Stepwise substitutions in a nanobody against a YCII-related protein

The starting design was a 121-residue nanobody (VHH) set against a mostly helical surface of a YCII-related domain-containing protein from Rhodobacterales. All structures and outcomes described here were predicted by computation, and none was measured.

Target sequence: MYFILLTFAAQKDRLAEYLDGHKAWLQQGFEDGVFLAAGSMTDGEGGAILAVGESEGDLFARVAQDPFVTGGVVEPEIIGVAPTMMDPRLDFLRGGE

Starting design: EVQLVESGGGVVQPGGSLRLSCAASGFTISDYPMYWYRQAAGIERELIASINPGGNALYVKSVKGRFTISRDNSENTMYLQMNSLRAEDTGLYYCATDLNPKSPGRTPDHWGQGTLVTVSS

Here is the predicted structure of the unmutated complex.
């Protein structure tokens, strides 16, 4: 599983120009079954996404095409995590193919 | 008439270096996201590097620290400096752009023809 951090960057003042595209990009990620959760960082410095179901390379390409990333509104960081402990409510993430 | 023309590909030994160029016409490269993709035989194209209008560069993990994307706005040209080349870097290298970066797109909408890089002894 992956945590995607989208930290505000040099072009953050242009947020409104890219916002509709960013929202549609998020929606597509949820429809594709890749994104499980997305939200704002509580410190106001950006957003975060929980992602599964893709390789790191495919996820890199997906994230690089986020309108917020292409416009320089955010800088992305992708953190891969191999889960060793998990709440039973998330058991569907245990390779339930 | 948007055009992207790659050059600089060739044959090098492992550990060698190459610099790829992407000459652009029909648009201003500093206003749009620019990309380098590569394609090994029998594999789909993969994104390896990008640079956005703000100048921030992103790299896939396999090339980070070895490859550097840059651009020269006066020449309307993007570059990829490839150092410490490995056999797995062999492939056809494409430059690309997305002229609709505010829209949610899956792939760039304009592509060059590609330039071949072969890493072999």
């Amino acid at each position: 599983m992956y945590f995607i951090l989208l930290t505000f960057a040099a072009q953050k003042d242009r947020l409104a120009e890219y916002l509709d595209g960013h929202k549609a990009w998020l929606q597509q990620g949820f429809e594709d079954g890749v994104f499980l959760a997305a939200g704002s960082m509580t410190d106001g410095e950006g957003g975060a996404i929980l992602a599964v179901g893709e390789s790191e390379g495919d996820l890199f390409a997906r994230v690089a095409q986020d309108p917020f990333v292409t416009g320089g509104v955010v800088e992305p960081e992708i953190i891969g995590v191999a889960p060793t402990m998990m709440d039973p409510r998330l058991d569907f993430l245990r390779g339930g193919e | 008439e948007v055009q992207l023309v790659e050059s600089g590909g060739g044959v090098v030994q492992p550990g060698g270096s190459l610099r790829l160029s992407c000459a652009a016409s029909g648009f201003t490269i500093s206003d749009y996201p620019m990309y380098w993709y590569r394609q090994a035989a029998g594999i789909e194209r993969e994104l390896i590097a990008s640079i956005n209008p703000g100048g921030n560069a992103l790299y896939v993990k396999s090339v980070k620290g070895r490859f550097t994307i840059s651009r020269d706005n006066s020449e309307n040209t993007m570059y990829l400096q490839m150092n410490s080349l490995r056999a797995e870097d062999t492939g056809l290298y494409y430059c690309a752009t997305d002229l609709n970066p505010k829209s949610p797109g899956r792939t760039p909408d304009h592509w060059g023809q590609g330039t071949l890089v072969t890493v072999s002894s």

Residues are numbered sequentially along each chain, without an antibody numbering scheme.

All three binding loops (CDRs) reached the target. In CDR1, Pro33 rested on target Thr70. In CDR2, Asn52 hydrogen-bonded to the backbone of target Val69, Asn56 bonded to target Glu75, and Leu58 lay against target Phe60, Ala64 and Pro76. Framework residues Leu47 and Val60 also met target Phe60, while Lys61 formed a salt bridge with target Glu56.

In CDR3, the backbones of Pro101 and Arg106 bonded to target Thr70 and Gln65, respectively. Lys102 paired with target Glu17, and Pro104 sat on target Gly21, Ala24 and Trp25. Each variant was made from and compared with the best design so far, called the template.

1. Tyr35Gln+Pro101Gln replaced a CDR1 tyrosine that grazed target Ala64, Gln65 and Thr70, and the CDR3 proline whose backbone bonded to Thr70. The prediction was that, if tested, the pair would come out far behind the template. No reliable pose emerged. Losing the aromatic ring, the proline's rigidity or both may have been responsible.

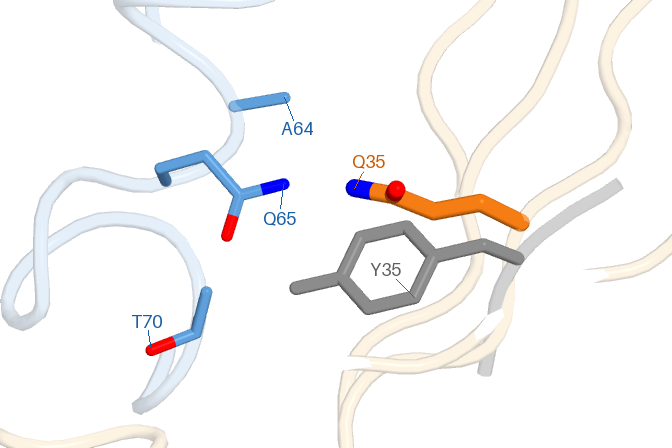
Binder Tyr35Gln beside target Ala64, Gln65 and Thr70, with the old side chain gray, the new one orange and target residues blue. Throughout, dashed lines are the polar contacts of just the one model drawn; the description keeps to bonds found in a majority of the models.

2. Lys102Ile removed the CDR3 lysine that formed a salt bridge with target Glu17 and leaned on target Tyr18. As for binding, this variant was predicted to hold the target more loosely, and it was set aside. Its placement was uncertain, but isoleucine cannot pair with a carboxylate, so the missing charge was a likely cause.

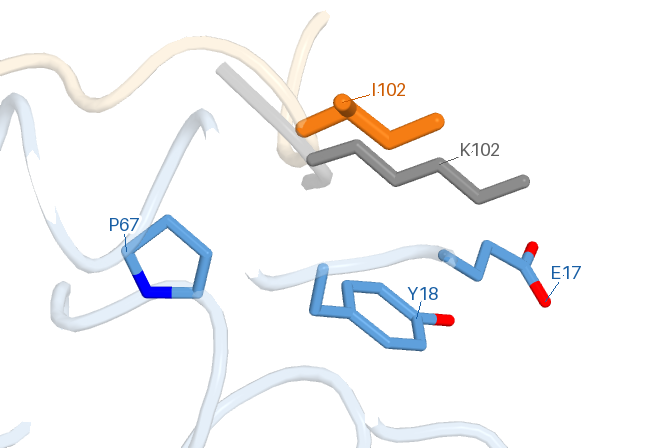
Binder Lys102Ile with target Glu17, Tyr18 and Pro67.

3. Pro33Glu changed the CDR1 proline resting on target Thr70. With glutamate in place, computed binding was far weaker than for the template. The complex could not be modelled with confidence. A flexible, charged side chain was plausibly a poor substitute for a compact ring lying against threonine.

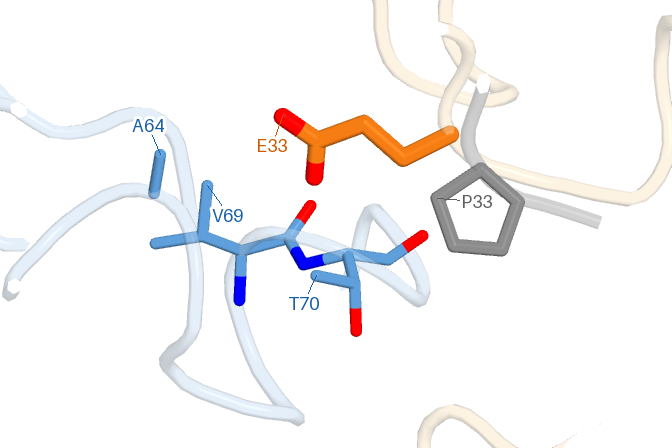
Binder Pro33Glu near target Ala64, Val69 and Thr70.

4. The binder was changed by Tyr35Thr alone, at the tyrosine that lightly touched target Ala64, Gln65 and Thr70. What followed was a large predicted impairment, with no dependable pose. The tyrosine mattered more than its light contacts suggested, perhaps because its ring filled space or supported the neighbouring loops.

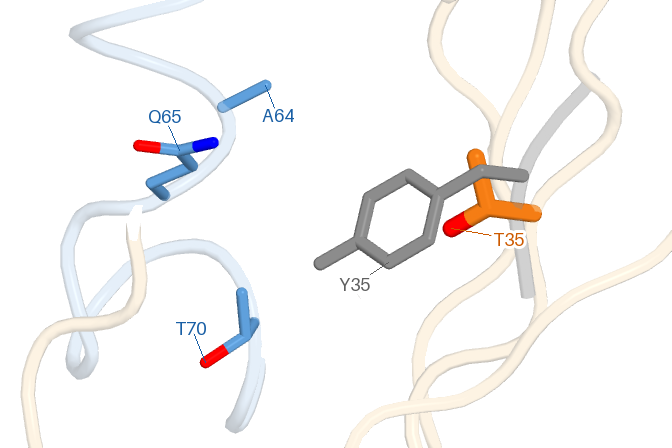
Binder Tyr35Thr beside target Ala64, Gln65 and Thr70.

5. Arg106Pro replaced the CDR3 arginine whose backbone hydrogen-bonded to target Gln65. Here the substitution kept predicted binding steady, and the template stayed. Proline, which has no backbone NH, only brushed Gln65. Either the lost bond was worth little in this setting or a stiffer loop made up for it.

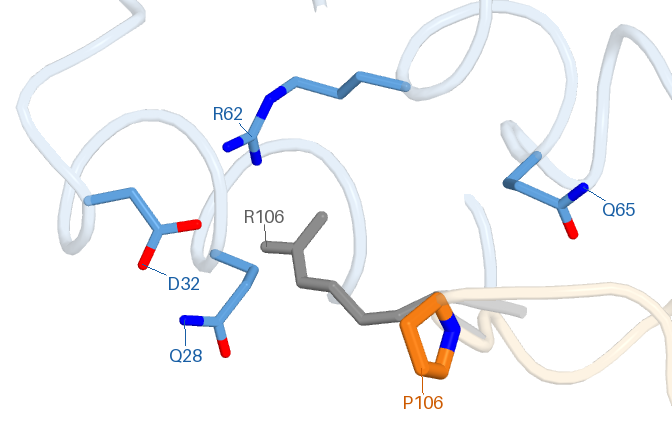
Binder Arg106Pro with target Gln28, Asp32, Arg62 and Gln65.

6. Asn56Leu exchanged the CDR2 asparagine that both touched and hydrogen-bonded to target Glu75. The computed verdict was that the change was inconsequential, and it was not kept. Leucine still lay against Glu75 but could not bond to it, suggesting that the neutral hydrogen bond added little or that packing replaced it.

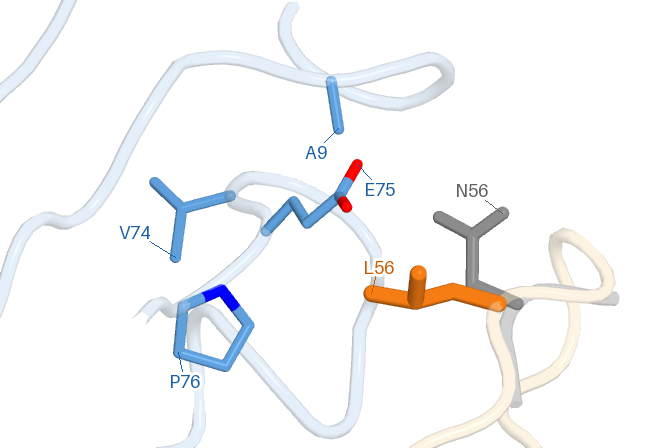
Binder Asn56Leu near target Ala9, Val74, Glu75 and Pro76.

7. Pro53His+Pro101Thr replaced two prolines at target Thr70: the first, in CDR2, skimmed it, and the second bonded to it through the backbone. If tested, this variant was expected to fall behind the template. No trustworthy pose was obtained. Looser loops or ill-fitting side chains were possible causes, and neither substitution could be blamed alone.

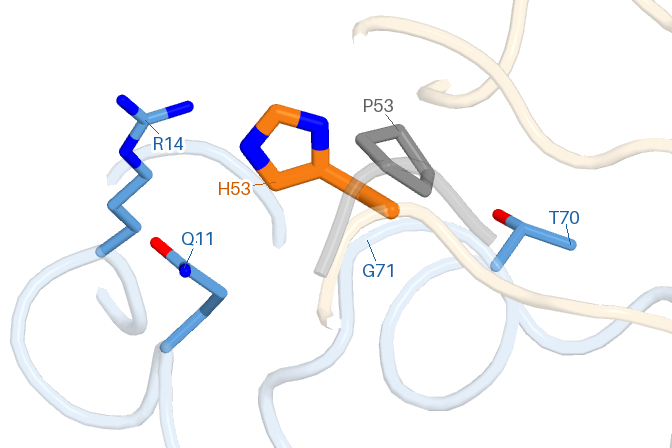
Binder Pro53His with target Gln11, Arg14, Thr70 and Gly71.

8. Pro53Ser+Pro101Asn put small polar residues at the same two positions beside target Thr70. This pair was predicted to bind about as well as the template, which was retained. Ser53 made hydrogen bonds to the Thr70 backbone through both its own backbone and its hydroxyl, and Asn101 preserved the existing bond. The prolines were thus replaceable, although a gain at one site could have masked a loss at the other.

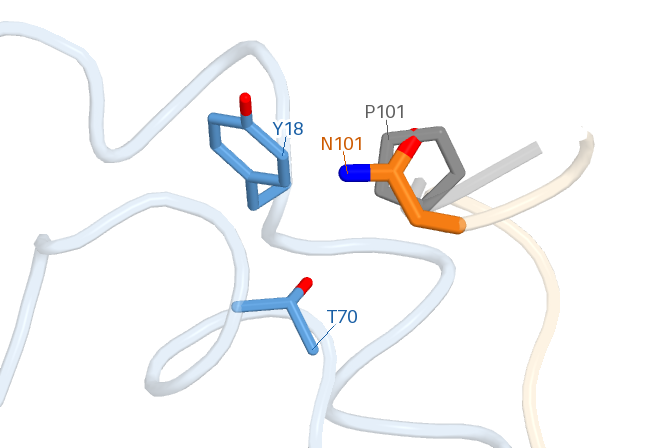
Binder Pro101Asn beside target Tyr18 and Thr70.

9. Asn56Lys+Gly105Ser altered the asparagine bonded to target Glu75 and a CDR3 glycine in faint contact with target Gln65. With both in place, predicted binding was stronger, and this variant became the template. Lys56 lay along Glu75 and formed a salt bridge with it. Ser105 still only grazed Gln65, and binder Arg106 lost its backbone bond to that residue. The new charge pair was the most visible explanation, but neither substitution was tried alone.

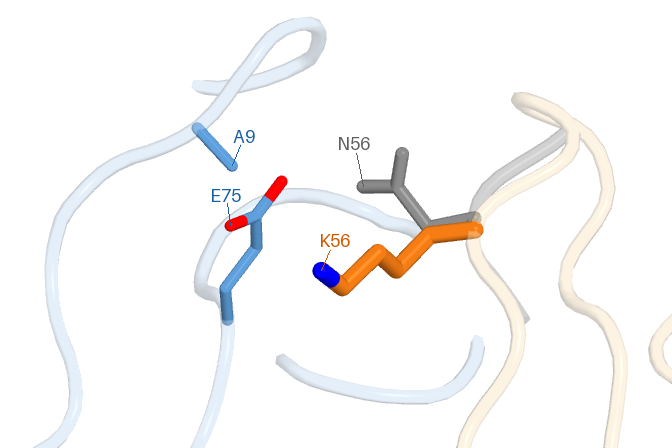
Binder Asn56Lys with target Ala9 and Glu75.

10. Arg106Pro was tried on the new template, where the arginine formed a salt bridge with target Asp32 while lying near the positive charge of target Arg62. Here the substitution lowered predicted binding. Proline managed only a slight touch on target Gln65. Losing the salt bridge may explain why a previously neutral change now carried a cost.

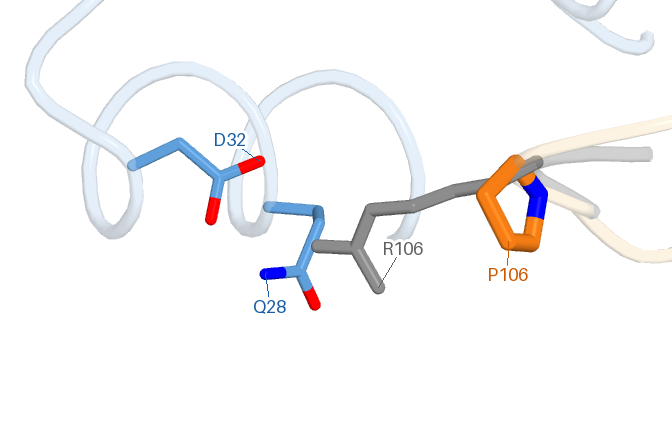
Binder Arg106Pro near target Gln28 and Asp32.

11. Asp98Lys reversed the charge of a CDR3 residue that scarcely reached target Gln65. The change raised computed binding and was carried forward. Lys98 hydrogen-bonded to both the side chain and the backbone of Gln65, probably helped by its length and by an amine able to donate to carbonyl oxygens. This apparently outweighed the loss of binder Asn52's contacts with target Val69 and Thr70.

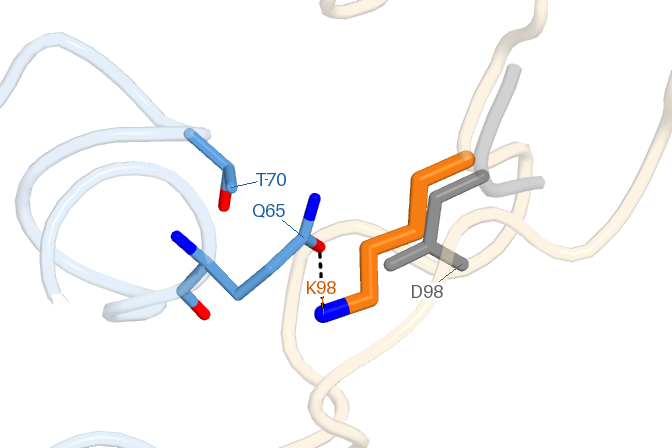
Binder Asp98Lys beside target Gln65 and Thr70.

12. Leu58Ser+Pro104Ser replaced the leucine lying on target Phe60 and Pro76 and the proline seated on target Gly21, Ala24 and Trp25. The prediction judged the pair strongly detrimental and gave no convincing pose. Small polar serines would presumably cover both nonpolar patches poorly, though the cost could not be divided between them.

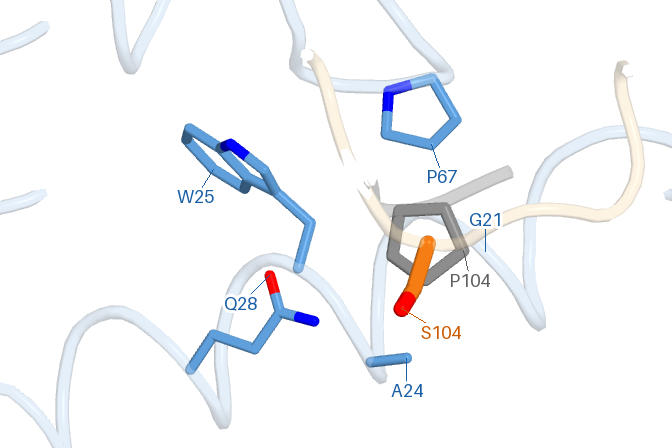
Binder Pro104Ser, with the variant laid onto the template's pose, near target Gly21, Ala24, Trp25, Gln28 and Pro67.

13. Pro53Ile changed only the CDR2 proline that skimmed target Thr70. In a test, it was expected to come out ahead, and it became the template. Ile53 formed a backbone-to-backbone hydrogen bond with Thr70 and nestled against target Thr70 and Gly71, while binder Asn52 recovered its contacts with target Val69 and Thr70. Freeing a backbone NH and adding nonpolar bulk likely seated the loop more closely.

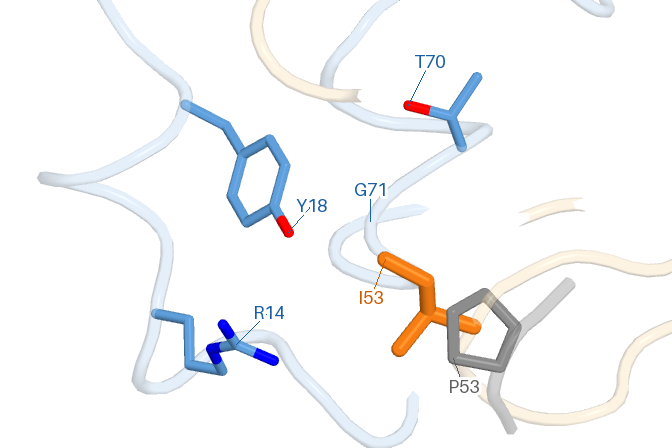
Binder Pro53Ile with target Arg14, Tyr18, Thr70 and Gly71.

14. Pro101Ile made the same exchange in CDR3, where the proline's backbone bonded to target Thr70. This variant was modelled as binding far more loosely than the template. Ile101 kept the bond and reached target Tyr18, but binder Ile53 lost its packing against Thr70 and binder Lys98 lost its bond to the side chain of target Gln65. The branched residue may have disturbed neighbouring contacts worth more than the one it added.

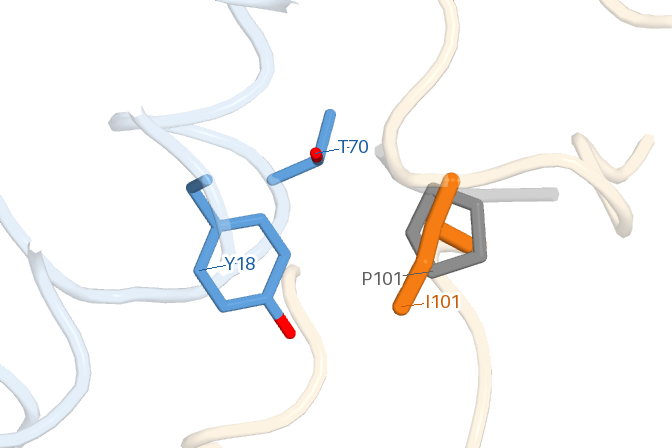
Binder Pro101Ile beside target Tyr18 and Thr70.

15. Arg106Pro was applied to a template in which the arginine sat near target Arg62 and no longer paired with target Asp32. With proline in place, predicted binding was weaker. Pro106 made only glancing contact with target Gln65. Removing a like-charge neighbour should have helped, so the contacts did not explain this result.

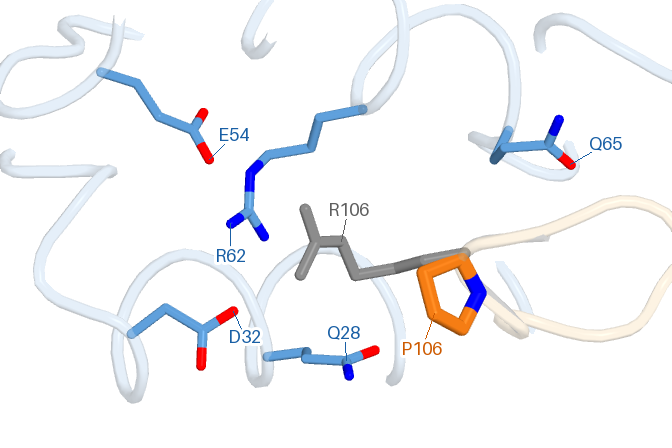
Binder Arg106Pro with target Gln28, Asp32, Glu54, Arg62 and Gln65.

16. The binder was changed by Tyr35Arg, at a tyrosine that by now pressed against target Gln65. A large impairment of computed binding followed, and the variant could not be placed reliably. Arginine is large but flexible and charged. Together with the glutamine and threonine variants, this suggested that the site favored an aromatic ring over bulk or polarity alone.

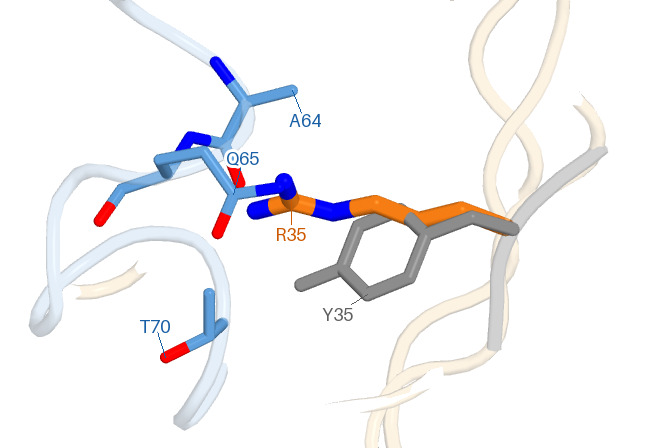
Binder Tyr35Arg, with the variant laid onto the template's pose, beside target Ala64, Gln65 and Thr70.

17. Ile53Gln replaced the isoleucine that fitted against target Thr70 and Gly71 and shared a backbone bond with Thr70. Here the substitution lowered predicted binding. Gln53 retained that bond and added another to target Tyr18, but gave up the packing. Nonpolar contact therefore seemed more valuable at this position than an extra hydrogen bond.

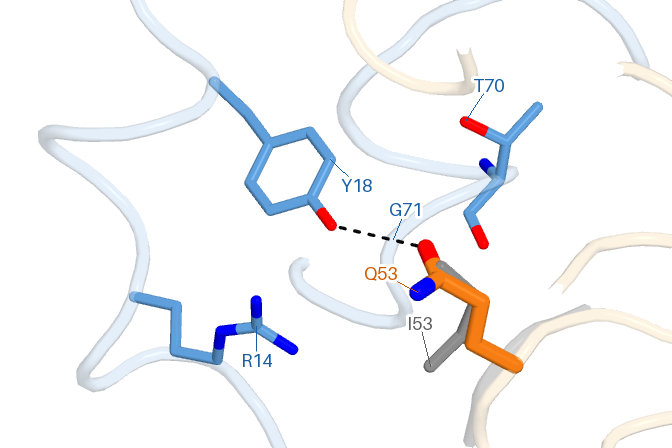
Binder Ile53Gln near target Arg14, Tyr18, Thr70 and Gly71.

18. Ser50Ile+Thr107Tyr enlarged a CDR2 residue and a CDR3 residue that brushed target Ala64 and Gln65, respectively. The computed verdict was no appreciable change, so the template stayed. Ile50 settled against Ala64, while Tyr107 remained marginal. Binder Pro104 traded contact with target Gly21 for Gln28, and binder Lys98 lost its bond to the Gln65 backbone. Gains and losses may have cancelled.

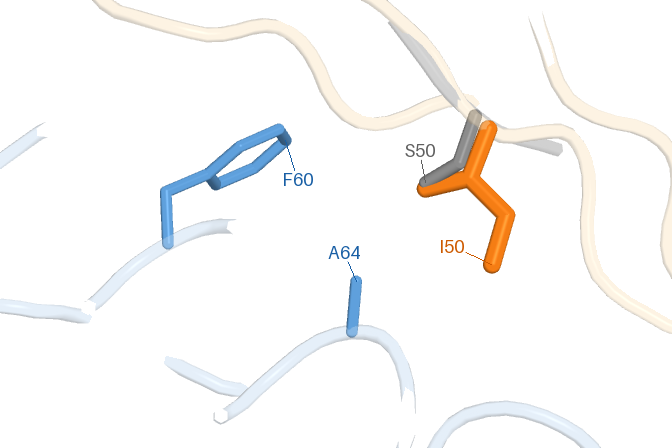
Binder Ser50Ile with target Phe60 and Ala64.

The best design overall was variant 13, carrying Pro53Ile+Asn56Lys+Asp98Lys+Gly105Ser. It was predicted to bind far better than the starting design, and its interface was modelled with confidence.

Final design: EVQLVESGGGVVQPGGSLRLSCAASGFTISDYPMYWYRQAAGIERELIASINIGGKALYVKSVKGRFTISRDNSENTMYLQMNSLRAEDTGLYYCATKLNPKSPSRTPDHWGQGTLVTVSS

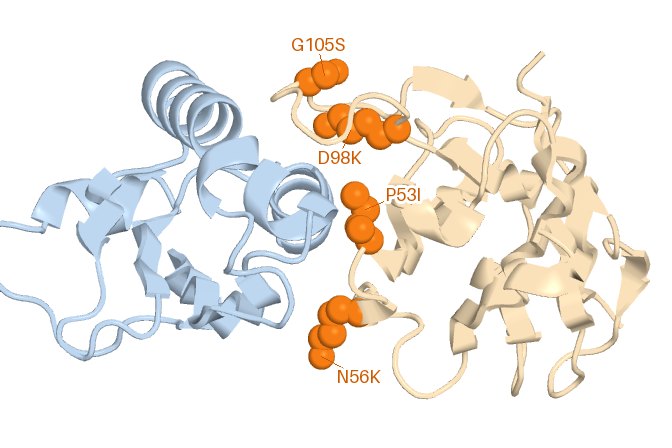
The whole final complex, with the target pale blue, the binder pale orange and the side chains that differ from the start as orange spheres.

The predictions favored a binder that surrounded target Thr70 with compact or nonpolar residues and backbone hydrogen bonds, supplied by Pro33, Asn52, Ile53 and Pro101. Target Gln65 was best served by an aromatic ring at binder position 35 and a long hydrogen-bond donor, lysine, at 98. Lysines at binder positions 102 and 56 matched target Glu17 and Glu75, although the gain with Lys56 was seen only alongside Ser105. Nonpolar cover completed the interface, with binder Leu47, Leu58 and Val60 around target Phe60, and binder Pro104 on target Ala24 and Trp25.

The predictions argued against glutamate at binder position 33, replacing Tyr35, isoleucine at 101 or 102, glutamine in place of Ile53, and serines at 58 and 104 together. They also disfavored proline at 106 in the improved templates, despite its neutrality at the start, so a substitution tolerated in one design needed checking again in the next.